# Designing a minibinder for a DUF3775 domain-containing protein

The target is a DUF3775 domain-containing protein from Bacillota.

Target sequence: MLLLRSDKMIKDVEGRIEIFRDIIKLAEKRRKLVESNREYTKENDTLKNYVDNLSFEDVKVLQTVMYLGRDREYDENLSSSEIYKEVRKSFDMQGWDSKEIEAHQMTGKVPLDQYLNSGLEILEINWEK

Starting binder: PPFIFRKRYLLKQFKKRLKSLPDKDKKAAKEIIDLVENGDISYEELVAFDNDFDLIIFLAQNQ

The predicted pose of the binder on its target:
């Protein structure tokens, strides 16, 4: 029986850990400036430019994890792999707009780092190392 | 038709998240819900309203 193939269903997220880490760090820096009422235009542009250089698939994976972490709507009886697969399938069935619209929606969230952290926590994935 | 399904998803989440807001912040959030639910809005406007709603939540949590 090939049960080990189910762990590759989270490969979308685990294969992009560096992308998640980079975005979380960029978004955290921006969020802390917003919280401190400080200028954040440079940090916003840096985050936006980073995401603009990603593939559409990268953005879909990020958006799936972001919505999972923000909304925390999932079946707690499922494995991490099954949770990701169901949430991703739900958004695939809804459909995606352009990469530009999806990226804009994602980067427009001031606590994007907190949502991504929350989603990775639900999936039991460690982005720091 | 991704717009219709995403709008429905976002409206569901707006209504759930409204319940956690202090009363003083609910007016602005309810106005966004009303505009999205009853307005003839573009996808770009939907995204802007989602970001505005999220900002209302964020600011309310970080007083």
């Amino acid at each position: 029986m090939l049960l080990l193939r189910s762990d590759k269903m989270i490969k979308d997220v685990e294969g992009r850990i560096e992308i998640f880490r980079d975005i979380i760090k960029l978004a955290e820096k921006r969020r802390k400036l917003v919280e401190s009422n400080r200028e954040y235009t440079k940090e916003n542009d840096t985050l936006k430019n980073y995401v603009d250089n990603l593939s559409f698939e990268d953005v879909k994976v990020l958006q799936t994890v972001m919505y999972l972490g923000r909304d925390r709507e999932y079946d707690e009886n499922l494995s991490s792999s099954e949770i990701y697969k169901e949430v991703r399938k739900s958004f695939d069935m809804q459909g995606w707009d352009s990469k530009e619209i999806e990226a804009h929606q994602m980067t427009g969230k001031v606590p994007l780092d907190q949502y991504l952290n929350s989603g990775l926590e639900i999936l039991e994935i460690n982005w720091e190392k | 038709p991704p717009f219709i399904f995403r709008k429905r998803y976002l409206l569901k989440q707006f209504k759930k998240r409204l319940k956690s807001l202090p009363d003083k912040d609910k007016k602005a959030a309810k106005e966004i819900i009303d505009l999205v639910e009853n307005g003839d809005i573009s996808y770009e406007e939907l995204v802007a309203f989602d970001n505005d709603f999220d900002l209302i939540i964020f600011l309310a949590q970080n007083q």

All structures and binding outcomes here are computed, and only experiments could confirm them.

## Round 1: P2E, L10V, Y43W, E44M

How does the binder respond to these four mutations? It ranks far lower, with no reliable pose. Binder P2, in the opening loop, had rested on target G95 and W96, and Y43, in helix 3, on D97 and I101; L10 and E44 only grazed the target. A new charge or a larger ring may fit poorly.

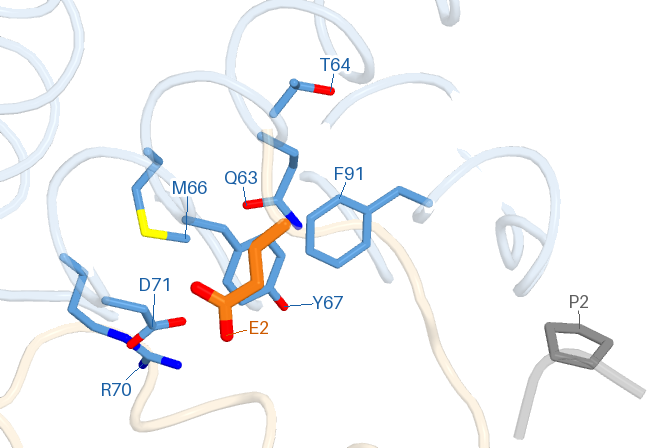
P2E overlaid on the earlier pose near target Y67 and F91, with the old side chain gray, the new one orange and target residues blue. Only one of the repeated predictions is pictured each time, with dashes for its possible hydrogen bonds; the description keeps to bonds found in a majority of the models.

## Round 2: R6L, K12R, N62Y

What if leucine replaces an arginine in helix 1, with two other mutations? The variant falls far lower and cannot be placed confidently. Binder R6 had packed on target F91, hydrogen-bonded to Q94 and the G95 backbone, and formed a salt bridge with E102. Leucine cannot supply those polar bonds. K12R keeps its charge, and N62 was peripheral.

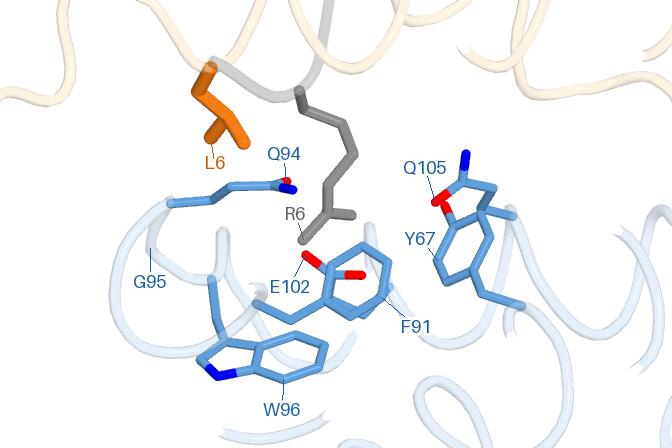
R6L overlaid on the earlier pose, with target Q94, G95 and E102.

## Round 3: R6F, Y9V, K16R, F58Y

Can aromatic rings be rearranged this way? The result ranks far lower. Binder F6 packs on target Q105 without arginine's polar bonds, and little V9 loses tyrosine's contacts with Y67, D71 and F91. R16 still pairs with E73, but K12 and Q13 let go. Y58 hydrogen-bonds to E35 and Q114 while leaving R31 and V110.

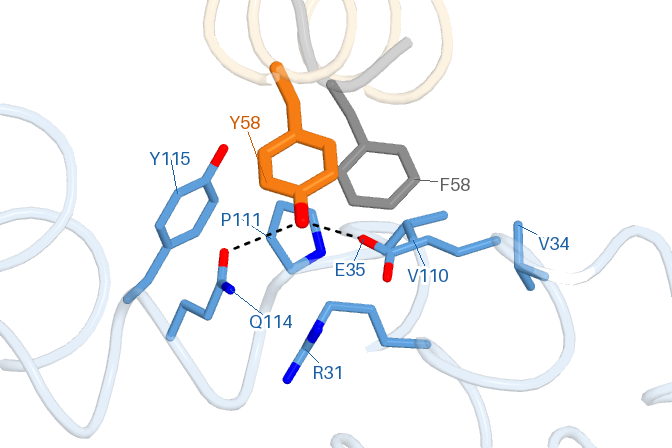
F58Y with target E35, V110, P111 and Q114.

## Round 4: Q13D, R17K, Y43I

What does an acid in helix 1 do in this company? The design drops far lower, and its pose shifts. Binder D13 pairs with target R70 but sits near the like-charged D71. K17 and I43 make no lasting contact, and P2 and F5 slip off, although N51 gains H104.

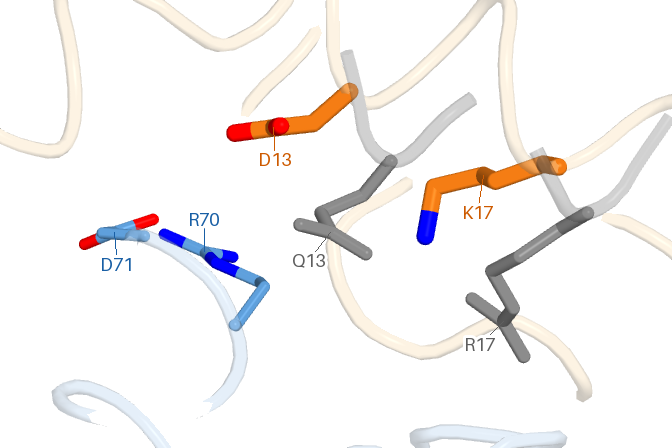
Q13D and R17K with target R70 and D71, the earlier binder overlaid on the new pose.

## Round 5: L10F, N51Y, N62D

Is there room for two more rings? This combination ranks much lower and lacks a dependable pose. Binder N51 had fitted against target G108 and hydrogen-bonded to K109, so tyrosine may crowd that spot. Positions 10 and 62 had little contact to lose.

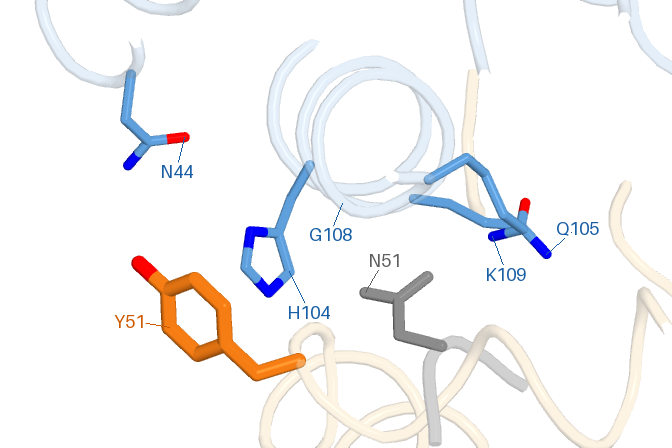
N51Y overlaid on the earlier pose, with target G108 and K109.

## Round 6: L10F, Q13I, V47A, N62Q

How does L10F fare with different partners? Far lower than the best design so far, and in a different pose. Binder I13 packs on target R70, giving up glutamine's contact with D71 and hydrogen bond to E73. F10, A47 and Q62 find no stable partner.

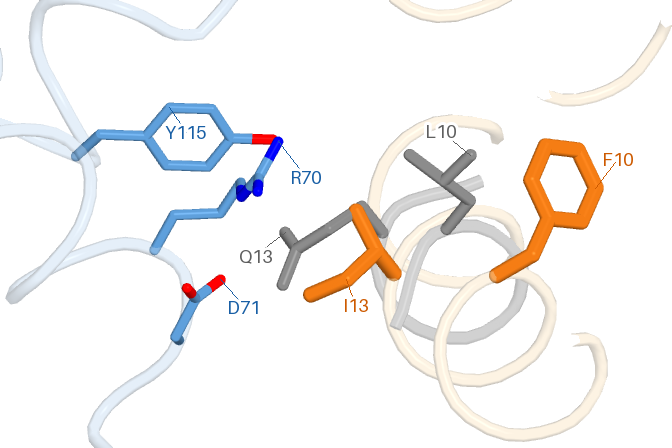
Q13I and L10F with target R70, D71 and Y115, the earlier binder overlaid on the new pose.

## Round 7: P2A, F5L, D50E, N51D

What happens when helix 3 carries adjacent acids? The variant ranks far lower. Binder E50 keeps salt bridges to target R70 and K109 and reaches Y67, but D51 loses the hydrogen bond to K109. L5 stays on Q94, while A2 leaves W96. R6 and D54 also lose hydrogen bonds, so the damage may be cumulative.

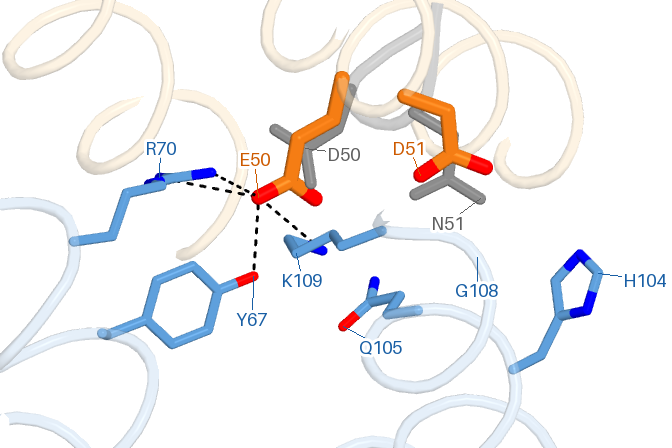
D50E and N51D with target Y67, R70, G108 and K109.

## Round 8: F5M, R6Q, K12Q, Y43R

Can glutamine stand in for two basic residues? With M5 and R43 alongside, the ranking is far lower and the pose uncertain. Glutamine can hydrogen-bond, but its neutral side chain cannot reproduce the salt bridges from binder R6 to target E102 or from K12 to E73.

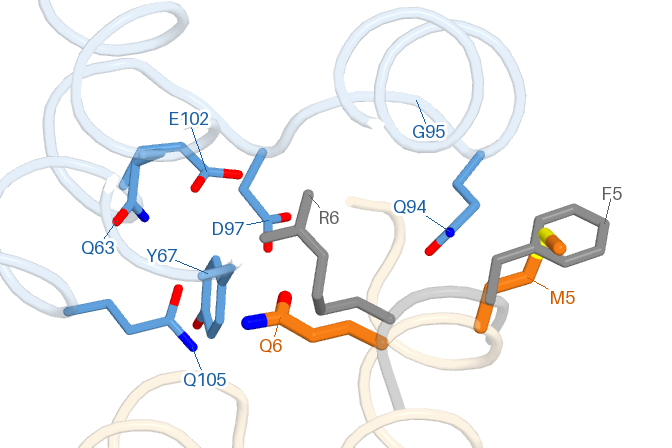
R6Q and F5M with target Q94, G95 and E102.

## Round 9: Q13V, D50T, D54Y, N62R

And if two of helix 3's acids become neutral? The design lands far lower, without a trustworthy pose. Binder D50 and D54 had both paired with target R70, and D50 also with K109. Losing that charge complementarity is a plausible cause, though V13 also forfeits the hydrogen bond to E73.

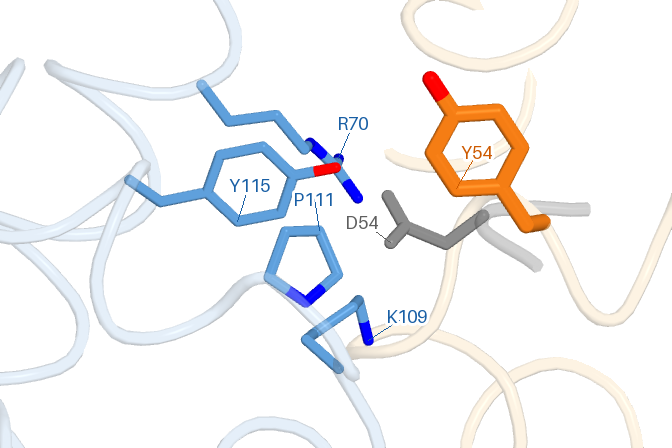
D54Y overlaid on the earlier pose, with target R70, K109 and Y115.

## Round 10: R6Y, Q13L, D50K

What comes of a set that reverses a charge? It ranks far lower, and no pose is convincing. In the earlier arrangement, binder K50 would face the positive target residues R70 and K109, while Y6 could not form a salt bridge with E102. L13 removes polarity too.

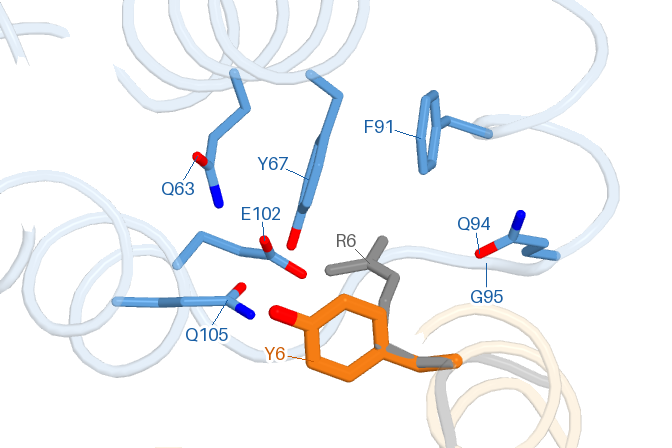
R6Y overlaid on the earlier pose, with target F91, Q94 and E102.

## Round 11: K12R, E44K, V47A

Do three modest-looking mutations matter? Together they rank far lower and shift the pose. None of the new side chains holds the target, and binder P2 leaves G95 and W96. Valine had packed on target H104 and Q105, and E44K reverses a charge beside I101, but the contacts do not reveal what triggers the shift.

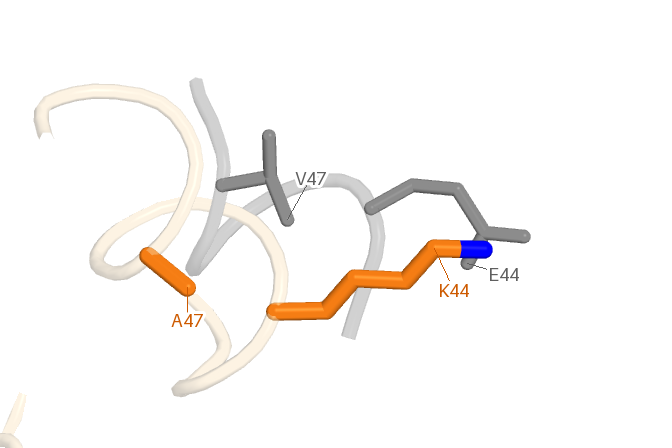
V47A and E44K, the earlier binder overlaid on the new pose, with no target residue near enough to draw.

## Round 12: P2A, R6H, L10I

Could histidine serve at position 6? This variant also ranks much lower, with a displaced pose. Binder H6, shorter and mostly uncharged, makes no lasting contact, nor does I10. A2 forms a backbone hydrogen bond with target G95, and P1 takes over Y67 and F91 from Y9.

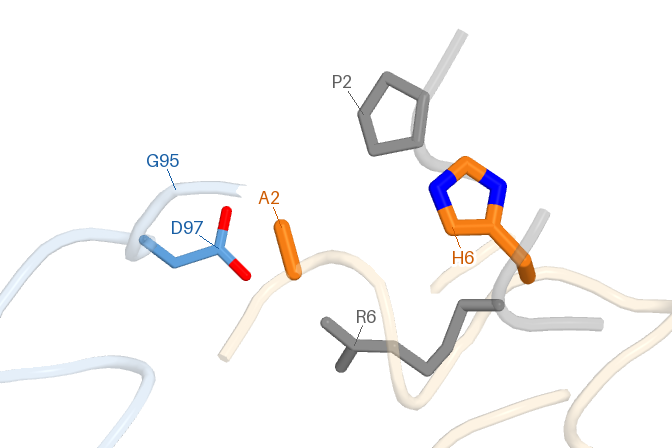
R6H and P2A with target G95 and D97, the earlier binder overlaid on the new pose.

## Round 13: P2S, Y43R, D54E, F58M

Where do these four substitutions leave the design? Far lower. Binder S2 and R43 gain polar bonds to target D97, but E54, though still paired with R70, leaves K109, and M58 loses the ring's contacts with R31 and E35. Polar bonds from R6, K16 and D50 also vanish, perhaps outweighing the gains.

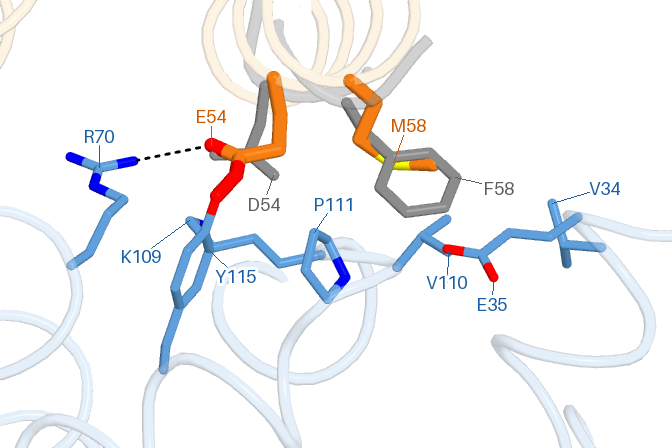
D54E and F58M with target R70, K109, V110 and P111.

## Round 14: K12R, Y43R, N62Q

What do these previously tried mutations do together? They rank higher and are carried forward as the best design so far. Binder R43 keeps tyrosine's packing on target D97 and I101 and adds a salt bridge to D97. R12 still pairs with E73, Q62 only brushes E35, and V47 loses H104. The new charge pair is a plausible contributor, though it is not tested alone.

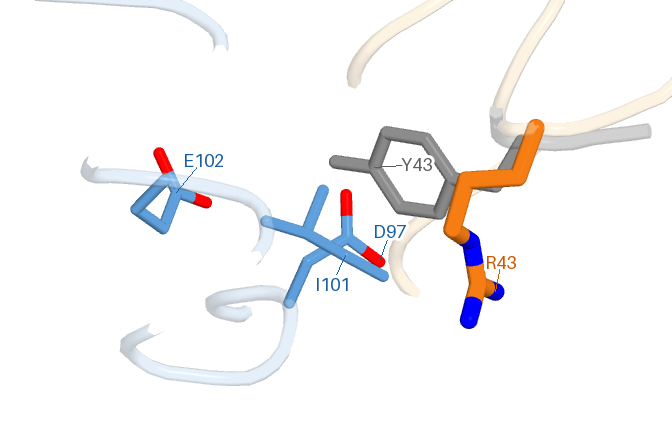
Y43R with target D97, I101 and E102.

## Round 15: L10F, V47A, D50E, L55F

How does the updated binder take this set? It ranks higher, and all four mutations are kept. Binder F10 now packs on target Y67. The longer E50 also reaches Y67, with packing and a hydrogen bond, while retaining R70, K109 and Q105. A47 stays on Q105 and F55 on V110, and P1 takes over from P2 and F5 around Q94 and G95. L10F, V47A and D50E all appeared in lower-ranked variants, so context seems to matter.

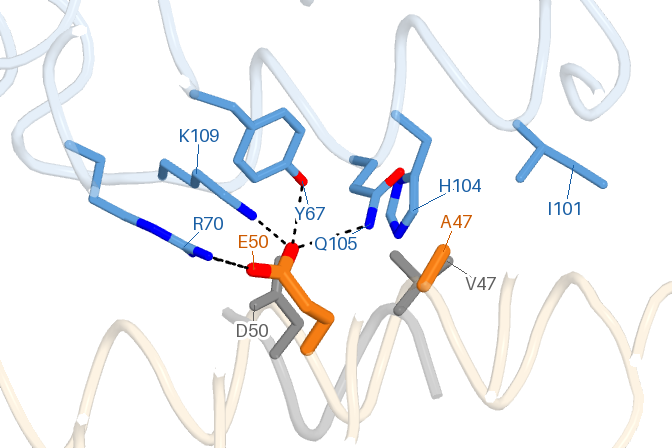
D50E and V47A with target Y67, R70, Q105 and K109.

## Round 16: F5L, K30Q, L35I

What about a set that includes helix 2? The ranking is essentially level, and the mutations are not kept. Binder positions 30 and 35 stay clear of the target. L5 packs on target Q94 while P1 loses M93 and Q94, possibly an even trade.

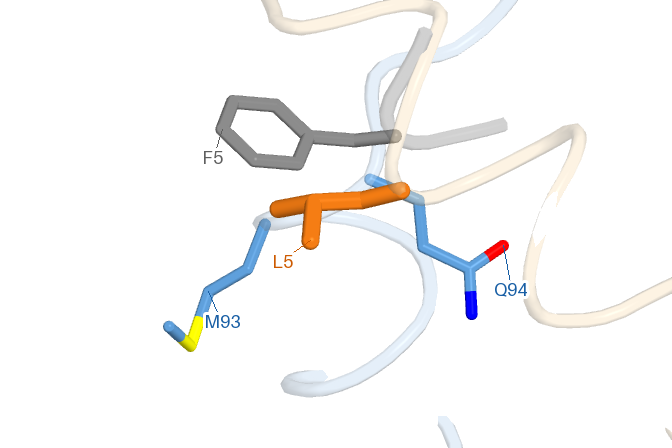
F5L with target M93 and Q94.

## Round 17: K16L, R17G, E44A, F58W

Can three side chains shrink while another grows? The variant ranks far lower, its placement unresolved. Binder L16 cannot form a salt bridge with target E73, G17 may loosen helix 1, and A44 offers I101 less surface. Tryptophan might also crowd the patch of V34, E35, V110 and P111 that F58 occupied.

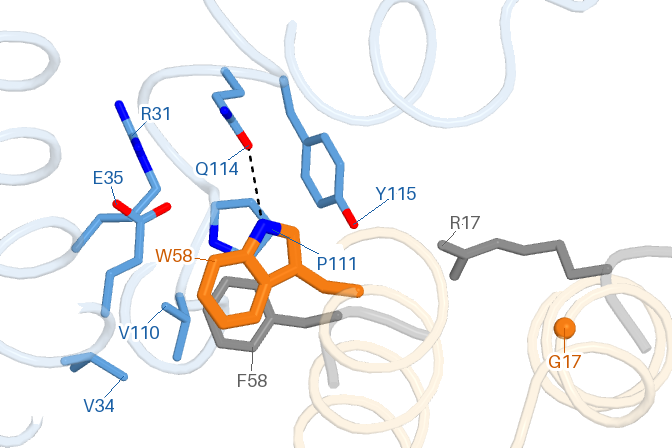
F58W and R17G with target V34, E35, V110 and P111.

## Round 18: P1S, R8E, Q13L, R17M

What if positions 13 and 17 turn hydrophobic? This set ranks about the same and is left behind. Binder L13 keeps packing on target D71 but loses the hydrogen bond to E73. M17 stays on R70 without the like-charge pairing, which may compensate. S1 gives up proline's contacts, and position 8 remains outside the interface.

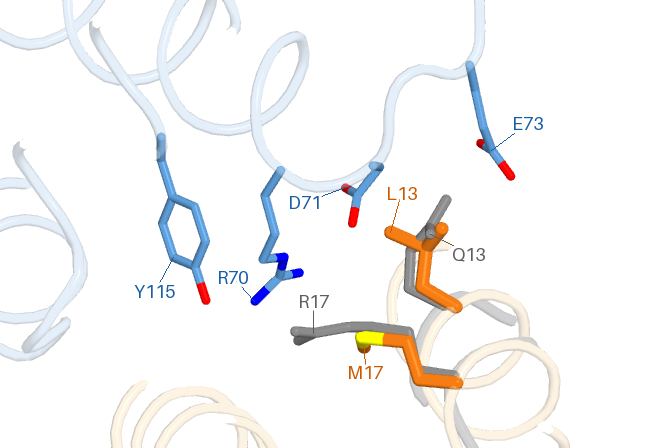
Q13L and R17M with target R70, D71 and E73.

## Round 19: R6Y, Y9S, D54E

How does the binder handle a ring added at 6 and removed at 9? With D54E included, it ranks far lower and has no reliable pose. Binder R6 had paired with target D97 and E102, and Y9 had covered F91 and Q94. Tyrosine lacks the charge for the first job, and serine the bulk for the second.

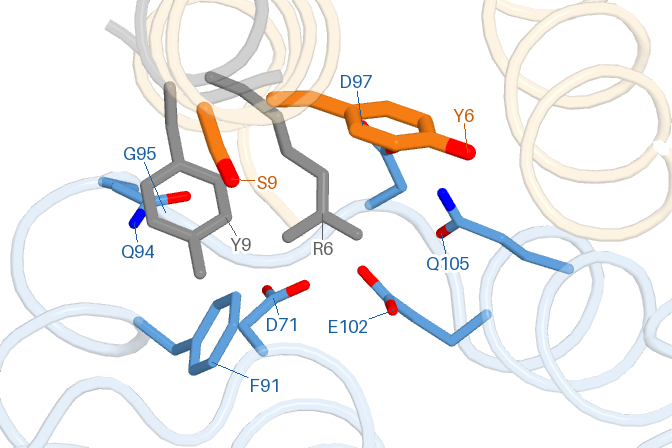
R6Y and Y9S overlaid on the earlier pose, with target F91, Q94, D97 and E102.

## What this target wants

The best design overall comes from round 15 and carries L10F, K12R, Y43R, V47A, D50E, L55F and N62Q. It ranks far higher than the start, with a confidently predicted interface.

Final binder: PPFIFRKRYFLRQFKKRLKSLPDKDKKAAKEIIDLVENGDISREELAAFENDFDFIIFLAQQQ

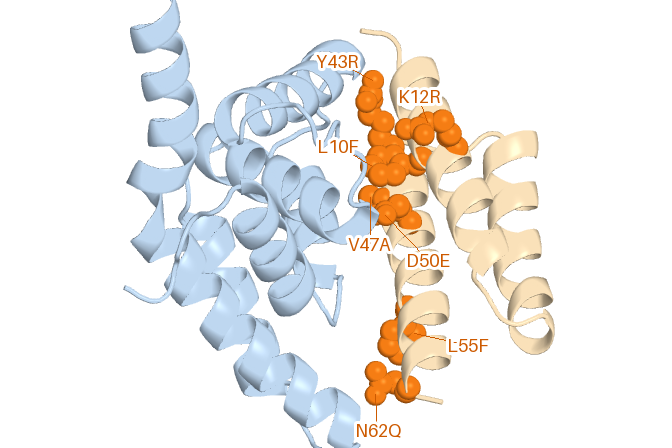
The final complex, with the target pale blue, the binder pale orange and side chains that differ from the start as orange spheres.

The predictions favor matched charges. Binder R6 and R43 meet the target's acidic D97, R6 also reaches E102, and R12 and K16 pair with E73. In return, binder E50 and D54 answer target R70, with E50 also pairing with K109. Beside them, the compact binder N51 fits against target G108 and hydrogen-bonds to K109 and the nearby backbone.

They also favor aromatic packing: binder Y9 on target F91 and Q94, F10 on Y67, F55 on V110, and F58 across V34, V110 and P111. Binder positions 1, 5, 8, 13, 17, 30 and 35 appear more tolerant, at least in some combinations.

The models argue against replacing R6, shrinking Y9, removing the negative charge at 50, or altering N51, D54 or F58. Every variant that does so ranks far lower, but each carries other mutations too, so these warnings remain inferences.